User: A tryptophan on one helix of the target sits amid several side chains of a 76-residue minibinder. The target is a hydrocarbon binding protein from Secundilactobacillus.

Target: MEKIMDNQIYAHYLNDPATAPLFGKALLRDVVLTDILGADAGNIAYWEGKQLARRFELGNVTDIALFFEQAQLGHLTLDKQTAKEWRFTLTGLPVSARLSYTETAAPFMLEAGFLAQSVEQMIGVVAETEAQDPQKNRHADAVSLIVHLDPKDATSDPHELNPMTLTHPDTPSAPQG

Starting binder: MRTRRERERALREMRRDKRRIRRELEEVLRDYDPTPKEEFRARLLLHLIDDIDLQDFEPFSEIASRLVRRIIERAR

Modelled complex:
Amino acid sequence: MEKIMDNQIYAHYLNDPATAPLFGKALLRDVVLTDILGADAGNIAYWEGKQLARRFELGNVTDIALFFEQAQLGHLTLDKQTAKEWRFTLTGLPVSARLSYTETAAPFMLEAGFLAQSVEQMIGVVAETEAQDPQKNRHADAVSLIVHLDPKDATSDPHELNPMTLTHPDTPSAPQG
Amino acid sequence: MRTRRERERALREMRRDKRRIRRELEEVLRDYDPTPKEEFRARLLLHLIDDIDLQDFEPFSEIASRLVRRIIERAR
């Protein structure tokens, strides 16, 4: 395993023109917030992800995937859907760049929490998301996000979702709707 | 699987525990001179606590209690 020097996040993002635009977000999320939050950063990110989903309500998987693209979280696809499990894969440059930089076991907990709460709001059943990003597979360019559902565990208020209207994909710098 | 009455009881117990945890976090912020990072973490947990659901409460409670305990022990 190659040792990472103190300034390696800078070189990691700035040596590739494709990742250079991601540096500011990486600085805030992977350096500043990690430093402030400490060992519990993963759990806190999961809960903040749920808070984001409560604020940015989305009504279907297509809109969740579009929101992930617009926020530069990655390309989200739904691979499998059953009553007990929705399995997603998250890919793309925002994902691969973070996977190749960090050695943390849980770098995608914000996304996991957002997905858990979004699905729970959509279907009215308690949901929790497992982020399967094994540290030993540093060459993977993807993370599996497995939403576990308990069909017998209904939420207290499953029918008050008011989804936001997302900006069209061909208007990449449009104001929030 | 929980019945409706078991779920209602669990929710009442969680709300009671949230009030206790909120008081403990507020106490350490007021009386124990937390470091800047400890203060930020405590205020963030106070911000989150009202929206923590039953399924998240156990790990939330453990993290909040550990922070409170750490601040008190460091101040001794």

How do they meet?

Expert: That tryptophan, target W47, touches binder L48, I52, D56, F60 and I63. Binder helix 2 also meets target D35, I36 and L37. All structures and binding effects here are computed, not measured. Each step edits the template, the best design so far.

User: Does the Q55S variant still hold onto the target as well as before?

Expert: Yes, about as well, by prediction. In binder helix 3, Q55 hydrogen-bonds to target E120 and E128 and touches V126. Serine keeps only the E128 contacts, suggesting the others add little. The template stays.

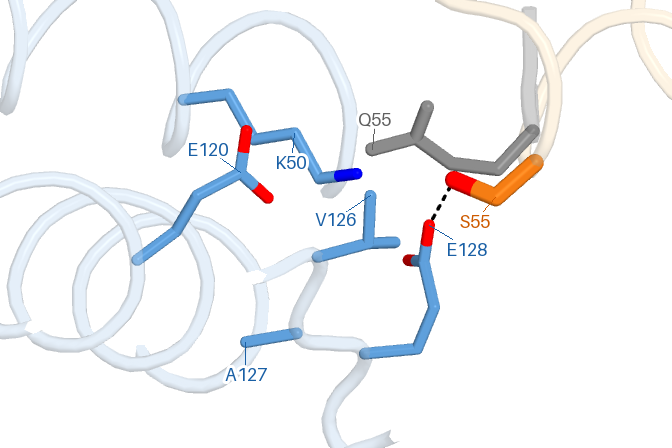
Q55S, with the old side chain gray, the new one orange, and target residues including E120, V126 and E128 blue. In every panel, a dashed line is a polar contact in that particular model; only those that persist from model to model count as bonds in the text.

User: Does I52Y reduce binding?

Expert: Yes, predicted binding falls sharply. I52, in the loop between binder helices 2 and 3, rests against target W47. Tyrosine may be too bulky there, but no reliable pose emerges to show it. Isoleucine stays.

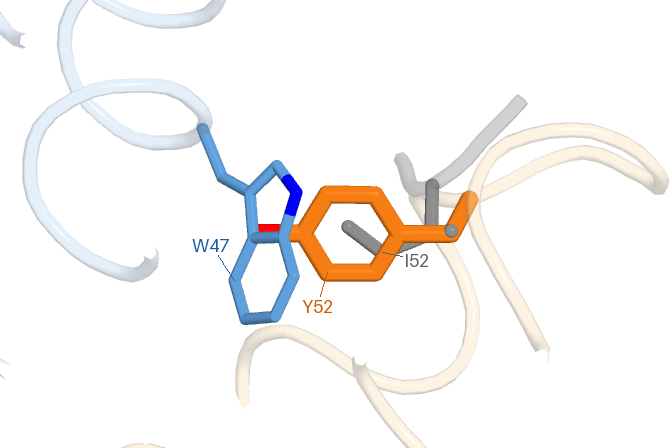
I52Y beside target W47.

User: Will the target be bound less tightly after I63V?

Expert: No, more tightly in the model. This helix 3 residue keeps touching target D40 and W47 while losing N43. The smaller valine may fit more easily, though the contacts don't explain the gain. I63V enters the template.

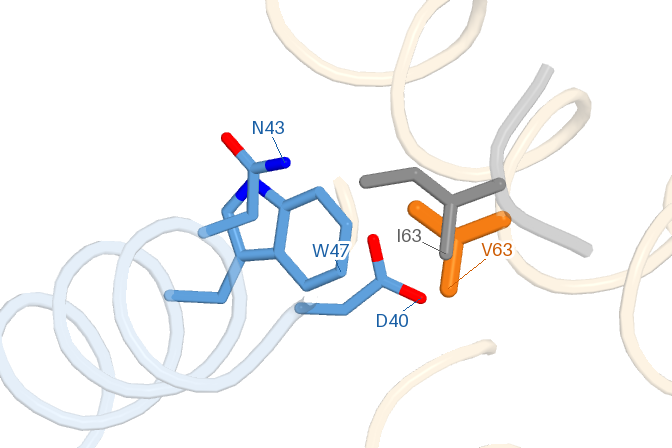
I63V with target D40, N43 and W47.

User: What is the expected affinity change for F60V?

Expert: A large predicted decrease. F60, in binder helix 3, lies against target W47, and valine leaves the complex without a dependable pose. It probably cannot replace the broad aromatic surface. The edit is dropped.

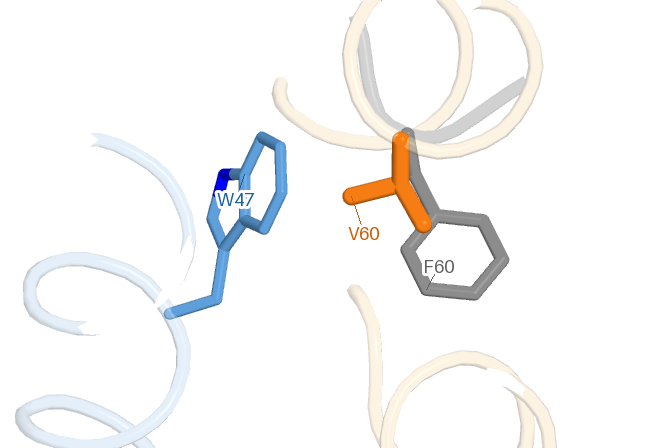
F60V beside target W47.

User: If F60I went into the binder, would the complex be more or less stable?

Expert: Much less stable, as computed, and again the pose is uncertain. Isoleucine is larger than valine and still hydrophobic, so target W47 may need the ring's shape or reach. F60 stays.

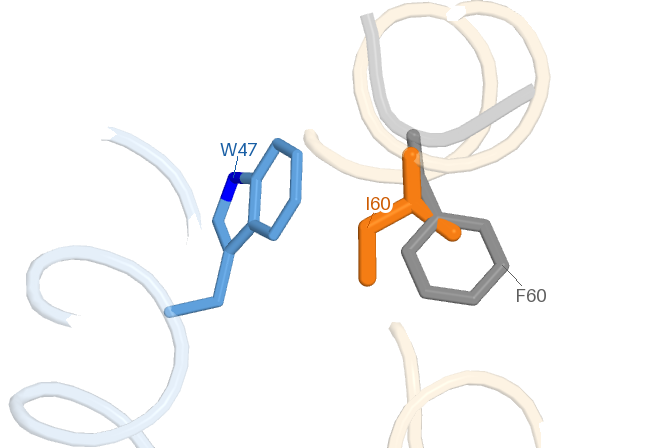
F60I beside target W47.

User: Does the F40A variant hold on as well as the template?

Expert: Yes, its predicted grip is about equal. F40, in binder helix 2, covers target I36 and L37, whereas alanine only grazes I36. That hydrophobic contact seems dispensable, but the template is unchanged.

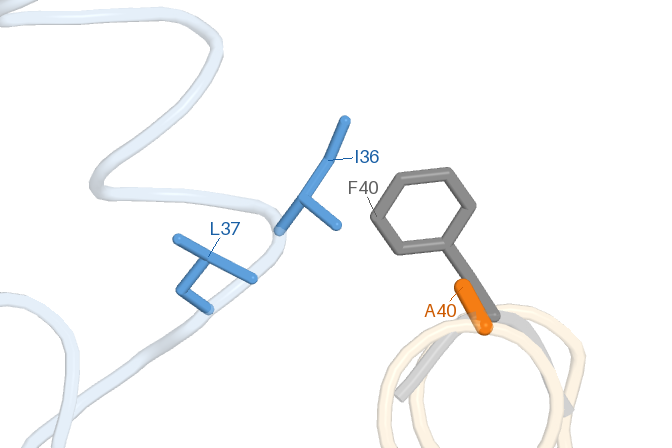
F40A with target I36 and L37.

User: Does I52L reduce binding?

Expert: Yes, it reduces modelled binding. Leucine matches isoleucine in size but branches farther from the backbone, and it scarcely reaches target W47. Shape appears to matter in this loop, and I52 stays.

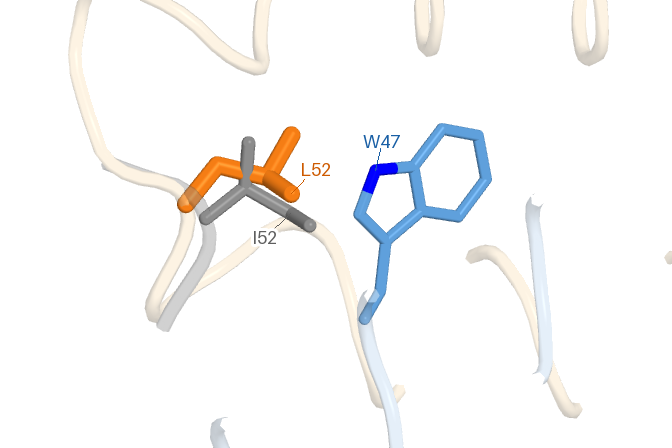
I52L beside target W47.

User: Will the target be bound less tightly after R41D?

Expert: Yes, far less tightly, by prediction. From binder helix 2, R41 hydrogen-bonds to the backbone of target D35 and I36 and leans on L37. Aspartate cannot donate those bonds and only brushes I36 and L37. Binder K37 gains a bond to the target's I36 backbone but loses its salt bridge with D35. The edit is dropped.

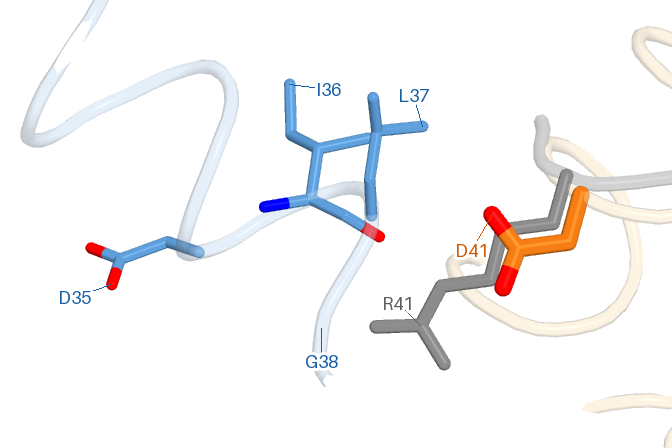
R41D with target D35, I36, L37 and G38.

User: What affinity change is expected for I52W?

Expert: A large computed decrease. Isoleucine's contact with target W47 gives way to an unsettled pose. As with tyrosine, a big ring probably doesn't fit. The template stands.

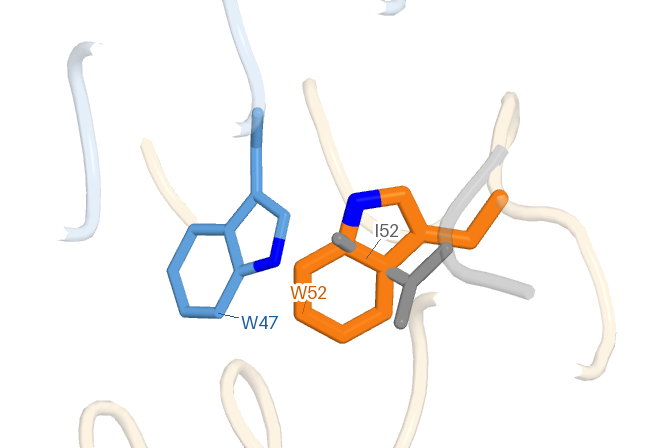
I52W beside target W47.

User: With P59K, would the complex be more or less stable?

Expert: More stable, in the prediction. Proline, in binder helix 3, hardly meets target W47, while lysine lies against both N43 and W47. Its long side chain plausibly adds useful packing. P59K joins I63V in the template.

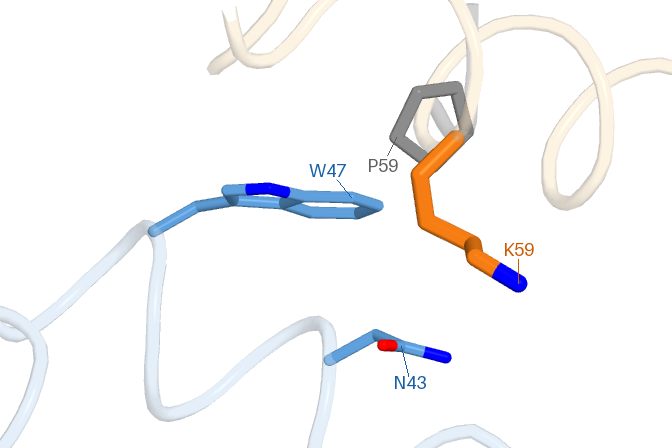
P59K with target N43 and W47.

User: Does the V63R variant still hold on as well?

Expert: No, it is predicted to hold much less well. In the current template, V63 touches target D40, N43 and W47. Arginine keeps only D40, forming a salt bridge, while binder R66 loses its own bridge to D40. Binder K59 also loses packing with target W47, and K37 with target D35. A new bridge from binder D53 to target K50 apparently cannot compensate. V63 stays.

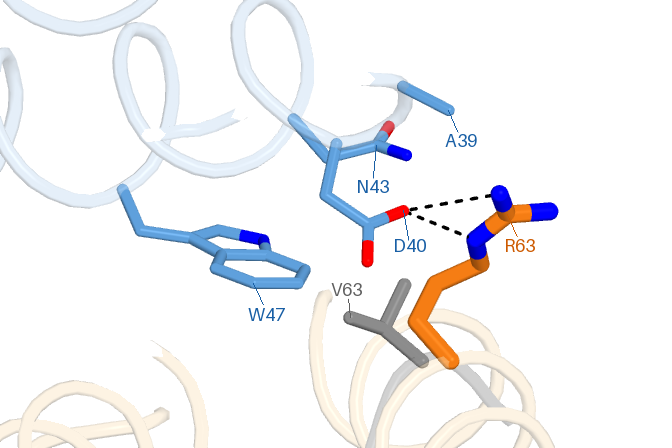
V63R with target A39, D40, N43 and W47.

User: Does E27R reduce binding?

Expert: No, computed binding holds. Neither residue at this helix 1 position contacts the target consistently, which may explain why reversing the charge is tolerated, although binder K37 loses its packing with target D35. The template keeps E27.

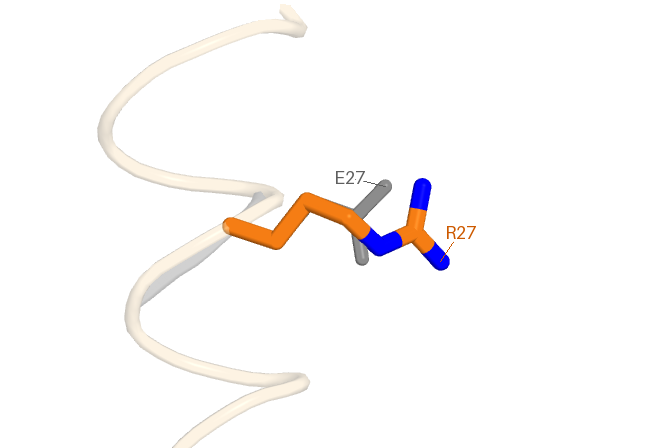
E27R, with no target residue near enough to draw.

User: Will the target be bound less tightly after R41H?

Expert: Yes, less tightly in the model. Here R41 bonds to the backbone of target I36 and L37. Histidine keeps the packing with L37, adds target I44 and hydrogen-bonds to D40, and binder L44 and L45 gain contacts too. These seem not to replace the backbone bonds, so R41 stays.

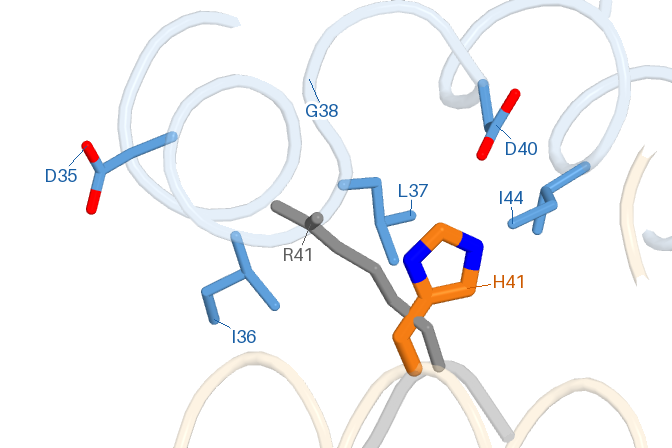
R41H with target I36, L37, D40 and I44.

User: What is the expected affinity change for R41S?

Expert: A predicted decrease. Serine only skims target I36 and L37, though binder L45 gains contact with target I44. Every replacement tried for R41 loses its backbone bonds, which suggests they matter. The edit is dropped.

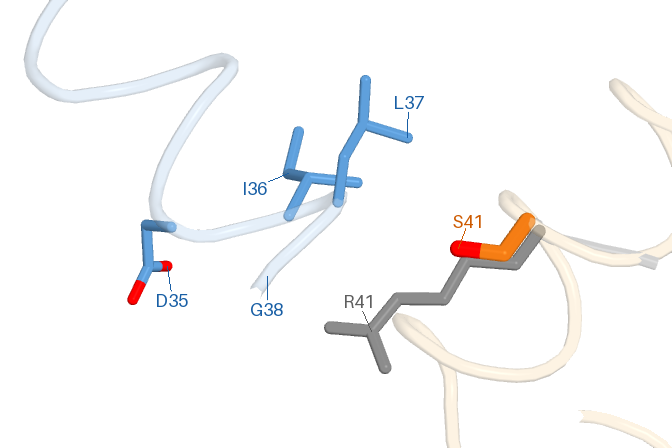
R41S with target D35, I36, L37 and G38.

User: Would D53Q make the complex more or less stable?

Expert: More stable, as modelled. In the binder's loop, D53 forms a salt bridge with target R54 but sits near the negative E120. Glutamine trades that bridge for hydrogen bonds to target K50 and E120, and binder D56 is no longer close to target E128. Relief of charge repulsion is a likely reason. D53Q enters the template.

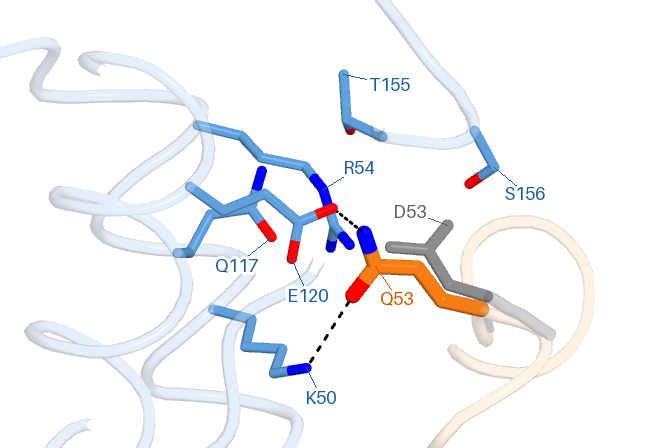
D53Q with target residues including K50, R54 and E120.

User: Which design is best overall?

Expert: The D53Q/P59K/I63V variant, predicted to bind far better than the start, with a confidently modelled interface.

Final binder: MRTRRERERALREMRRDKRRIRRELEEVLRDYDPTPKEEFRARLLLHLIDDIQLQDFEKFSEVASRLVRRIIERAR

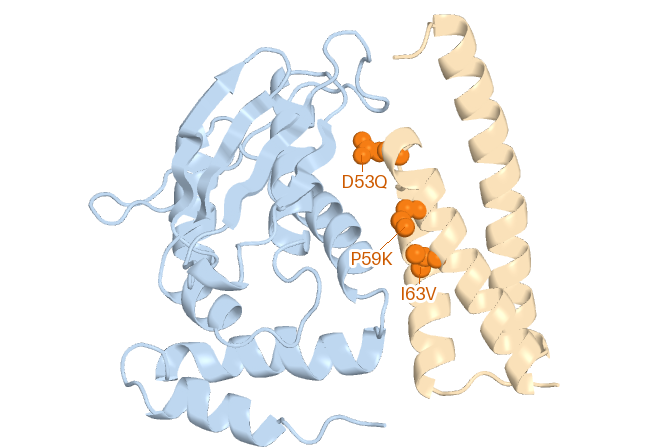
The final complex, with the target pale blue, the binder pale orange and the D53Q/P59K/I63V side chains as orange spheres.

User: What does this target want from a binder?

Expert: The predictions favor a close fit around target W47: isoleucine at binder position 52, phenylalanine at 60, lysine at 59 and a compact valine at 63. They also favor arginine at 41, reaching the target backbone from D35 to L37, and a neutral hydrogen-bonding glutamine at 53, beside target K50 and E120. Binder L44, L48, D51, D56 and R66 also line the interface but are untested, while positions 27, 40 and 55 tolerate the edits tried.

They disfavor rings or leucine at binder position 52, smaller aliphatic residues at 60, arginine at 63, and shorter side chains at 41, especially aspartate.